Designing a minibinder against an archaeal BFN domain-containing protein

The target is a BFN domain-containing protein from Archaea: MLVAEVYGLFGVKTAFGVTPVVVLRTEDGRVLPIYIGHAEAFSIYSALRGFVPPRPMTHDLLIDIIGKLNARIEKVIIDDLIDNTFYARLILSQNDKTIEIDARPSDSIAIAVRTSCPIYVEEDVMDEAGEDEIPQEFVDFSESFG

The starting minibinder is: DKELEKEKKEVKEKAYDVFYKLADALEAEDYSKKTLDKLEKELDEVEKEVDEVEKKDPDFSDFSEKIKELNEAIFNMLKSLQ

A model of the two together, with the target as the first chain:
Amino acid sequence: MLVAEVYGLFGVKTAFGVTPVVVLRTEDGRVLPIYIGHAEAFSIYSALRGFVPPRPMTHDLLIDIIGKLNARIEKVIIDDLIDNTFYARLILSQNDKTIEIDARPSDSIAIAVRTSCPIYVEEDVMDEAGEDEIPQEFVDFSESFG
Amino acid sequence: DKELEKEKKEVKEKAYDVFYKLADALEAEDYSKKTLDKLEKELDEVEKEVDEVEKKDPDFSDFSEKIKELNEAIFNMLKSLQ
């Protein structure tokens, strides 16, 4: 497994409009683009900018629920790529027991940004979909597509 | 002083309300022109009110910068959905 950080959030113009993409950067300097939905992009982006509204949004609520059940979020693993779909596992601890939850990469990343838990990517995922640099057509999410 | 702090609180609450409405629309995948146009108008109104408070209290600039950056990204996203 490689340690990764959220490098940034971007948009990519496609035939179907602009698609959000979150980019992870692994410890070896490679990047992993993950295409996500607009709601999840908004959630990740607001968290990256430190925007903390007084009522919890969905990902804040999930974290609060996990804490109220006396569990902790330990890490996120981007562990598979099947048919161009990335899979993730959210790893919790509760009373010294490990709990593994299948989750979308987008939700897992939104949680990781909020909790600062480590993100890992399996090497075979990076071997298949990792790139040496961010594609030039990626535009920072905050910047205009016009 | 008390009046300015009330204005700052009200502007912050307005900004948060628009973000909750945006989150709801995105989760519902309600990208109708009516919904998106209304959100764009409300974002623009919040930005103007943030600017007015910042003129009265420069210490409001941290919040103002966050809102302007978020609004720019949100406006661009809303236009791409139309």

The structures and binding effects described here all come from computational predictions rather than measurements.

Trial 1. What happens when the binder changes from E to D at position 69, in helix 3?

Result: Predicted binding is about the same, and the starting design remains the baseline. E69 forms a salt bridge with target R49, whereas the shorter aspartate only grazes R49 and Y45. That bridge appears dispensable in this setting.

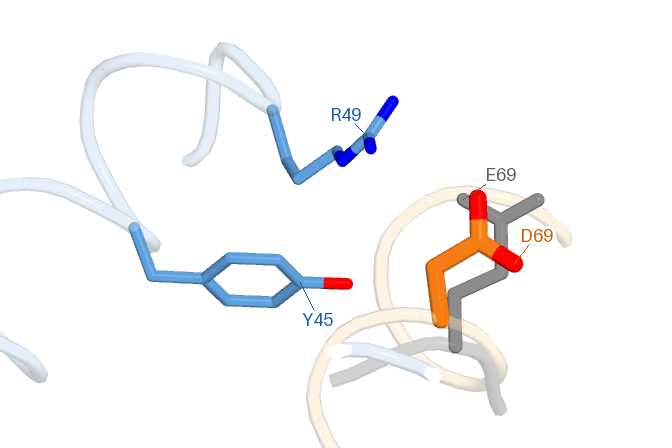
E to D at position 69 beside target Y45 and R49, with the old side chain gray, the new one orange and target residues blue. Here and below, any dashes link polar atoms that lie close in one sampled model; the discussion ignores those that don't recur across predictions.

Trial 2. How does Y to L at position 20, in helix 1, fare?

Result: The variant is predicted to bind more weakly and is dropped. Y20 rests against target P53 and R55 and hydrogen bonds to the R55 backbone. Leucine lacks both ring and hydroxyl, which may explain the loss, but the variant cannot be placed reliably on the target.

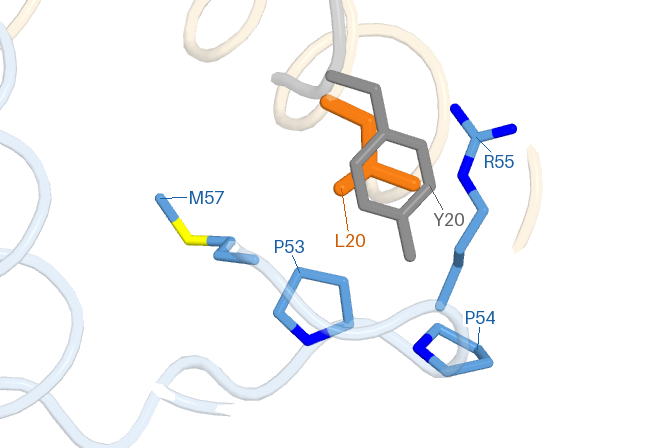
Y to L at position 20, with target P53, P54, R55 and M57.

Trial 3. What about L to F at position 26, in helix 1?

Result: It scores level with the baseline, so leucine stays. Both side chains contact target H38, A39 and F42, suggesting that this patch accepts a larger hydrophobic group without rewarding it.

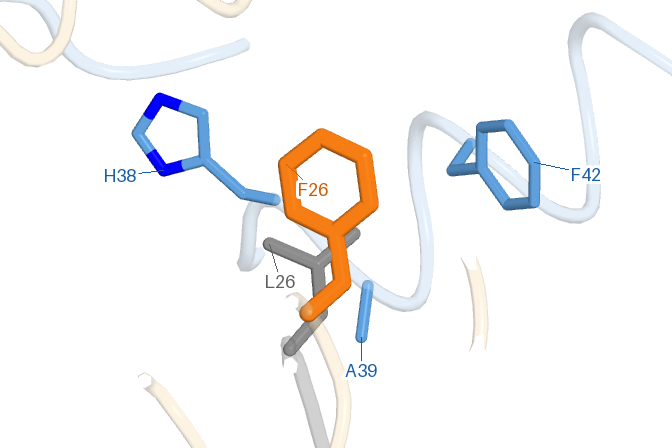
L to F at position 26, with target H38, A39 and F42.

Trial 4. What does A to F at position 73, in helix 3, do?

Result: The design is predicted to bind far more tightly and becomes the baseline. Alanine touches target Y45, F141 and S142. Phenylalanine keeps the first two and extends to L9, A41 and F42, probably filling a hydrophobic, aromatic-lined space that a methyl group leaves mostly empty. Nearby, binder N76 gains a hydrogen bond to the backbone of target F141.

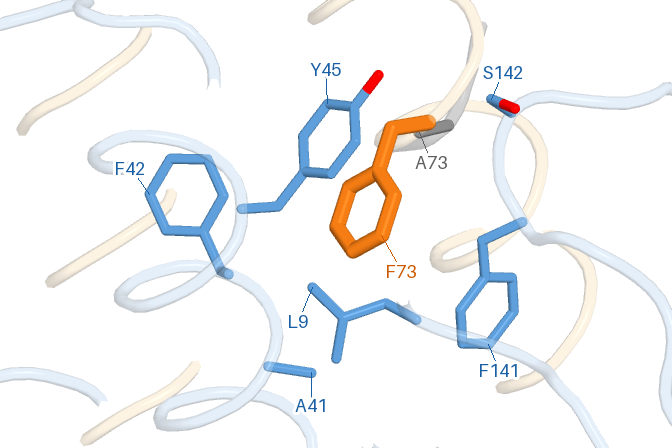
A to F at position 73, among target L9, A41, F42, Y45, F141 and S142.

Trial 5. What follows from M to E at position 77, in helix 3?

Result: Predicted binding is weaker, and methionine stays. In the baseline, M77 lies against target H38 and F42. Glutamate hydrogen bonds to H38 and touches F141 but leaves F42. The new bond may not repay the cost of partly burying a charge among aromatic rings.

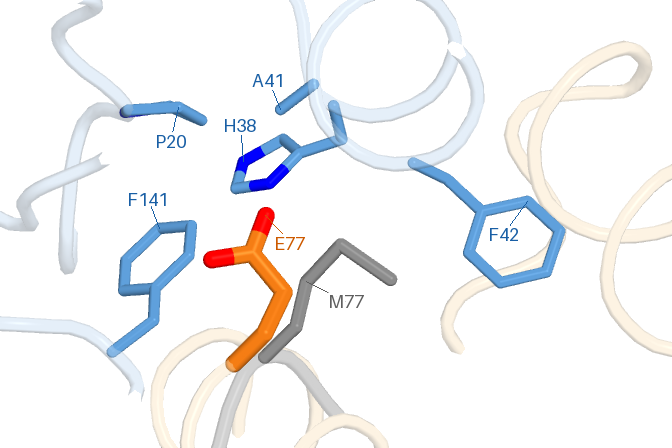
M to E at position 77, near target H38, F42 and F141.

Trial 6. How does the binder respond to Y to F at position 20?

Result: The mutation is predicted to diminish binding and is discarded. Phenylalanine still meets target P53 and R55, and adds P54, but the hydrogen bond to the R55 backbone is gone. Since the two side chains differ only by a hydroxyl, that group seems to matter in its own right.

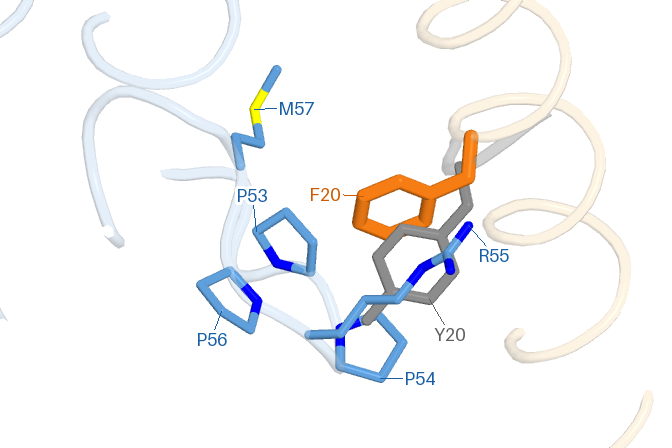
Y to F at position 20, alongside target P53 through M57.

Trial 7. What is the effect of F to Y at position 73?

Result: Predicted binding is essentially unchanged, so phenylalanine is retained. Tyrosine keeps contact with target F42, Y45 and F141 while giving up L9 and A41. Having a ring among those three aromatic residues may be the main requirement here.

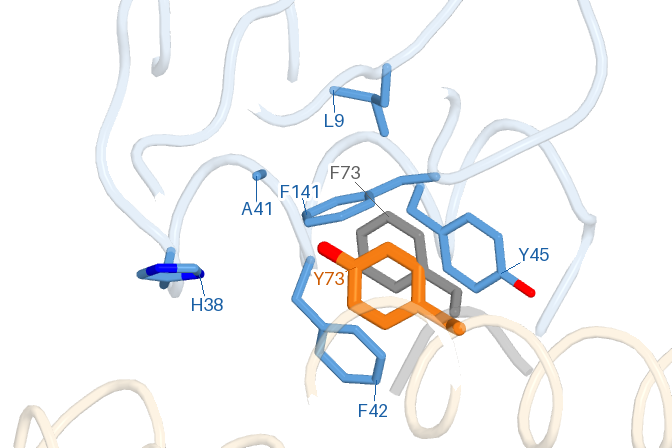
F to Y at position 73, among target L9, A41, F42, Y45 and F141.

Trial 8. How does M to H at position 77 compare?

Result: It scores below the baseline and is set aside. Histidine hydrogen bonds to target H38 and reaches target V18, P20 and F141, but, like glutamate, loses F42. Both replacements suggest that a flexible, nonpolar chain suits this site better than a polar partner for H38.

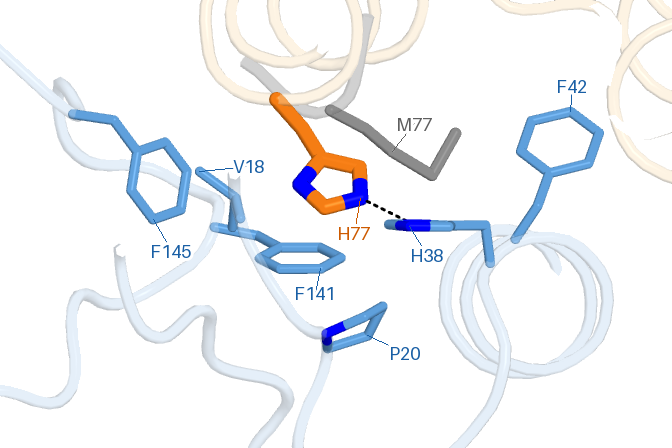
M to H at position 77, near target V18, P20, H38, F42 and F141.

Trial 9. What if F to W at position 19, in helix 1, accompanies E to K at position 29, in a loop?

Result: The pair is predicted to bind more weakly, and neither mutation is kept. Tryptophan preserves the contacts with target F42 and F51, adds P53 and M57, and hydrogen bonds to S46. Binder L70 loses its own contact with S46, perhaps through crowding. Position 29 has no consistent target contact either way, but its charge reversal could also contribute.

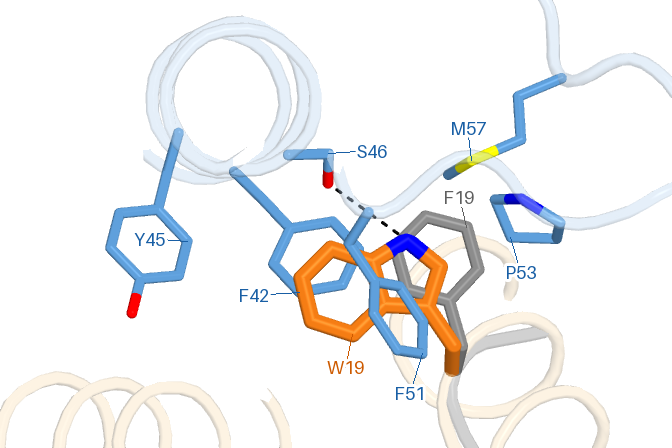
F to W at position 19, with target F42, S46, F51, P53 and M57.

Trial 10. What comes of F to R at position 19 together with Y to F at position 20?

Result: Predicted binding is far weaker, and the baseline stands. No dependable bound arrangement emerges, so the new contacts are unknown. The mutation at position 20 is already unfavorable alone, and arginine plausibly adds to the damage by putting a charge where a ring meets target F42 and F51.

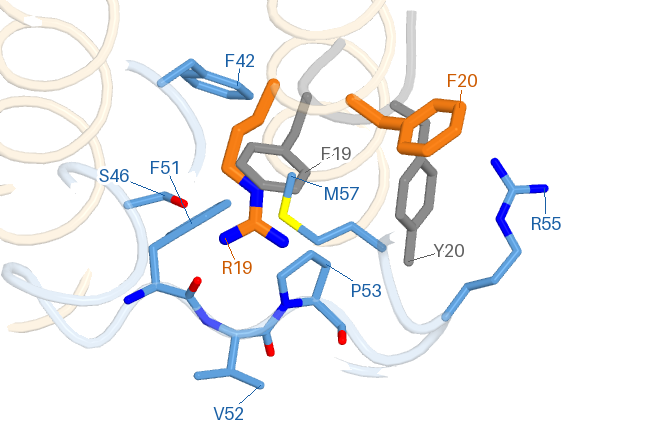
F to R at position 19 and Y to F at position 20, overlaid on the earlier design's pose near target F42, F51, P53 and R55.

Trial 11. How do F to Y at position 19 and E to D at position 69 fare together?

Result: They are predicted to boost binding, and both enter the baseline. Y19 maintains the contacts with target F42 and F51, and D69 now manages the salt bridge with R49. Binder Y20 also picks up target M57, and binder L70 picks up F42. Aspartate alone makes little difference in trial 1, which hints at tyrosine as the cause, but the background has changed and neither can take sole credit.

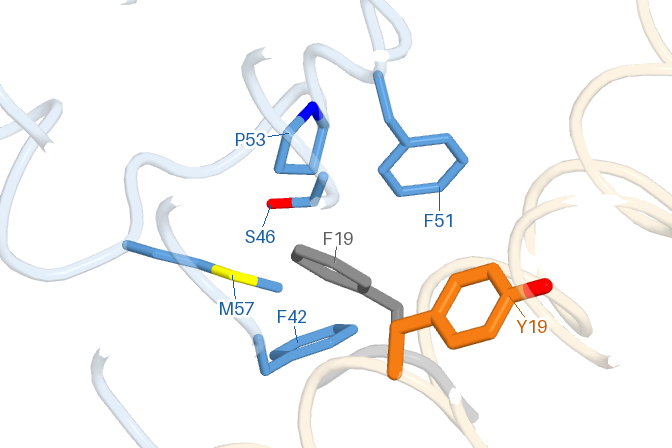
F to Y at position 19, with target F42, S46, F51, P53 and M57.

Trial 12. What about Y to R at position 16 with L to Q at position 22, both in helix 1?

Result: This variant scores far below the baseline and is dropped. Y16 covers target F51, P53 and P54, while arginine reaches only P54. L22 touches target F42, while glutamine finds no lasting partner. Lost hydrophobic contact at either or both sites probably outweighs the new polar interactions, which include a salt bridge from binder D24 to target R55.

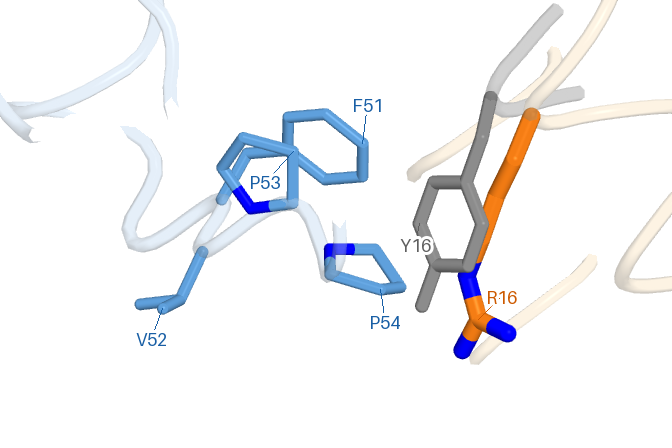
Y to R at position 16, beside target F51, V52, P53 and P54.

Trial 13. What does V to F at position 18, in helix 1 of the binder, change?

Result: Predicted binding is stronger, making this the new baseline. Neither side chain consistently touches the target, so direct contacts do not explain the gain. Elsewhere, binder E27 gains a hydrogen bond to target T58, while binder Y16 and Y19 lose target P53 and F42, respectively. The larger residue may adjust how the binder's helices sit.

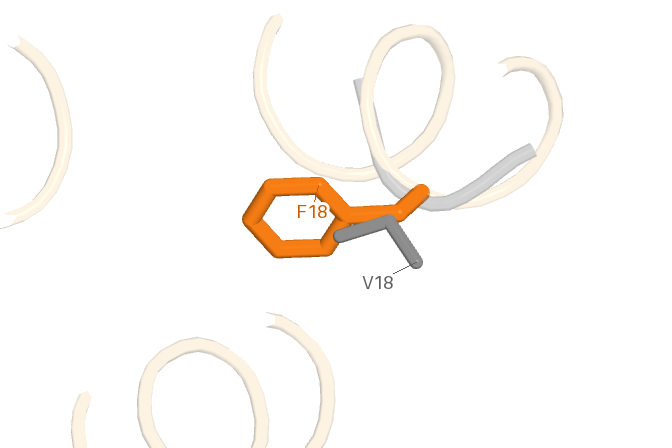
V to F at position 18, with no target residue near enough to show.

Trial 14. What happens with Y to L at position 19 plus E to I at position 72, in helix 3?

Result: The combination is predicted to diminish binding and is not adopted. Leucine touches target F42 as well as the F51 that tyrosine contacts. Isoleucine meets target E143, where glutamate only skims S142 and S144. These added contacts do not explain the decline, and either mutation could be responsible.

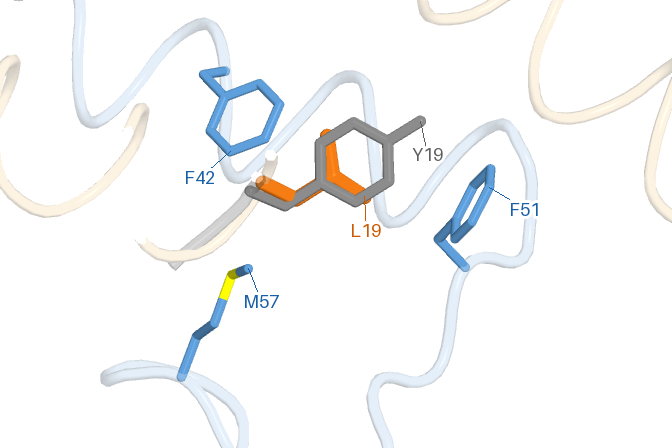
Y to L at position 19, with target F42, F51 and M57.

Trial 15. How does L to I at position 70, in helix 3, turn out?

Result: The design is predicted to bind more weakly, so leucine remains. L70 nestles among target F42, Y45, S46 and F51, whereas isoleucine contacts just R49 and F51. The two are equal in size, but isoleucine branches closer to the backbone, a shape that seems to fit this site less well.

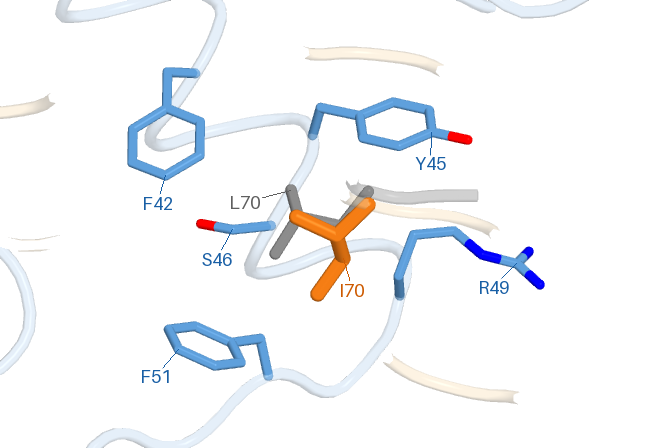
L to I at position 70, among target F42, Y45, S46, R49 and F51.

Trial 16. And what does L to I at position 26 do?

Result: Predicted binding is much weaker, and the mutation is discarded. Isoleucine holds on to target A39 and F42 but loses H38, and the hydrogen bond from binder E27 to target T58 disappears. Leucine and the tolerated phenylalanine both reach H38, so that reach may be important.

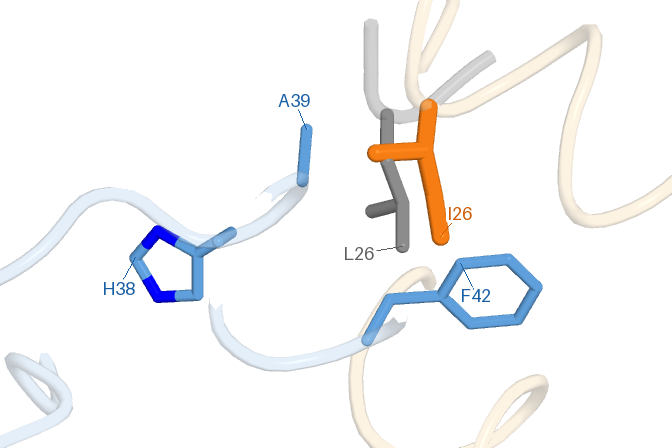
L to I at position 26, with target H38, A39 and F42.

Trial 17. What is the effect of K to N at position 2, at the start of helix 1?

Result: The variant scores about the same as the baseline, and lysine stays. Neither residue engages the target in a sustained way. Binder N76 gains a hydrogen bond to the backbone of target S142, with no evident benefit.

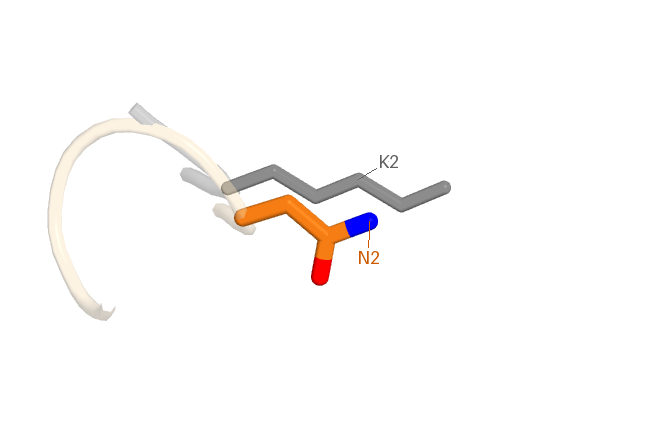
K to N at position 2, with no target residue near enough to show.

Trial 18. How does L to A at position 26 fare?

Result: It is predicted to bind far more weakly, and leucine is retained. Alanine touches only target A39, leaving H38 and F42, and binder E27 again loses its bond to target T58. Binder Y19 gains contacts, but these apparently cannot replace a side chain that spans this patch.

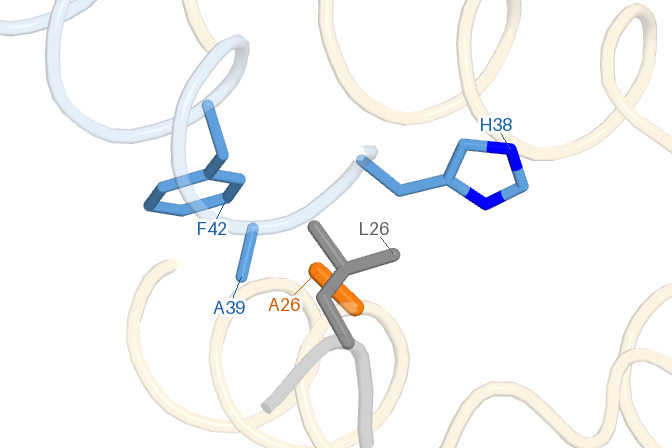
L to A at position 26, with target H38, A39 and F42.

Trial 19. What follows from Y to T at position 16 with E to D at position 27, both in helix 1?

Result: The pair scores far below the baseline and is dropped. Threonine keeps target P54 but loses F51. Aspartate, one carbon shorter than glutamate, gives up the hydrogen bond to target T58 and merely brushes A39. Both side chains seem to fall short of their partners, though their effects cannot be separated.

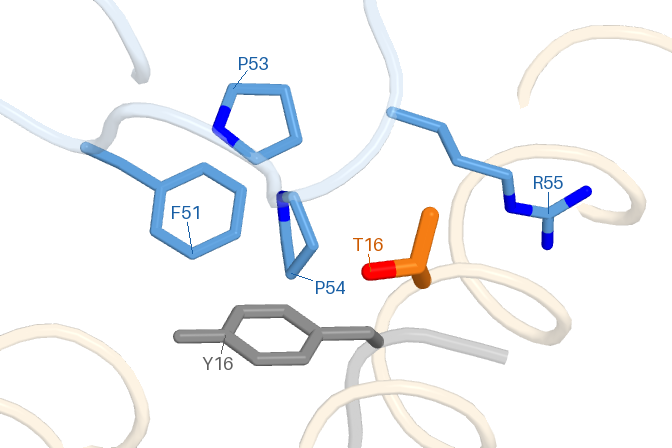
Y to T at position 16, beside target F51, P53, P54 and R55.

The best design comes from trial 13 and is predicted to bind far more tightly than the start, with a confidently modelled interface. It carries V to F at position 18, F to Y at position 19, E to D at position 69 and A to F at position 73.

Its sequence is: DKELEKEKKEVKEKAYDFYYKLADALEAEDYSKKTLDKLEKELDEVEKEVDEVEKKDPDFSDFSEKIKDLNEFIFNMLKSLQ

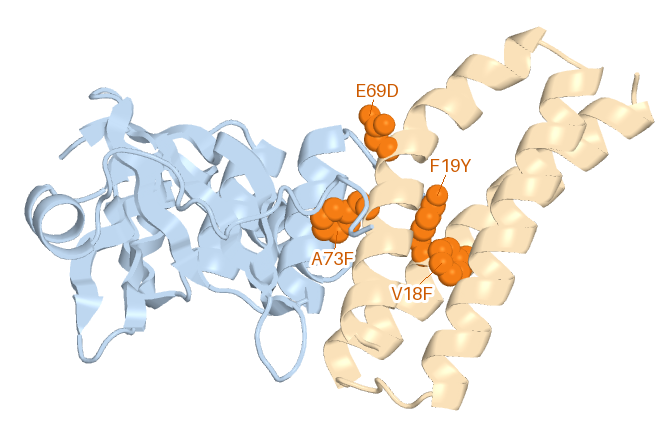
The final complex, with the target pale blue, the binder pale orange and side chains that differ from the start as orange spheres.

The predictions favor a binder that covers the target's aromatic residues with well-fitted hydrophobic side chains. On helix 3, that means F or Y at position 73 against target F42, Y45 and F141, leucine at 70 against F42 and F51, and methionine at 77 beside H38. On helix 1, it means L or F at 26 spanning target H38, A39 and F42, with phenylalanine at 18 apparently helping indirectly. Paired mutations give less certain support for tyrosines at 16 and 19 against target F51, and leucine at 22 against F42.

Among polar contacts, the predictions most clearly favor tyrosine at 20 bonding to the backbone of target R55. Glutamate at 27 looks worth keeping for target T58, and either acidic residue at 69 can pair with target R49. The changes to avoid are isoleucine at 26 or 70, alanine at 26, polar replacements at 77 and loss of the hydroxyl at 20, and probably also small or charged substitutes for the rings at 16 and 19.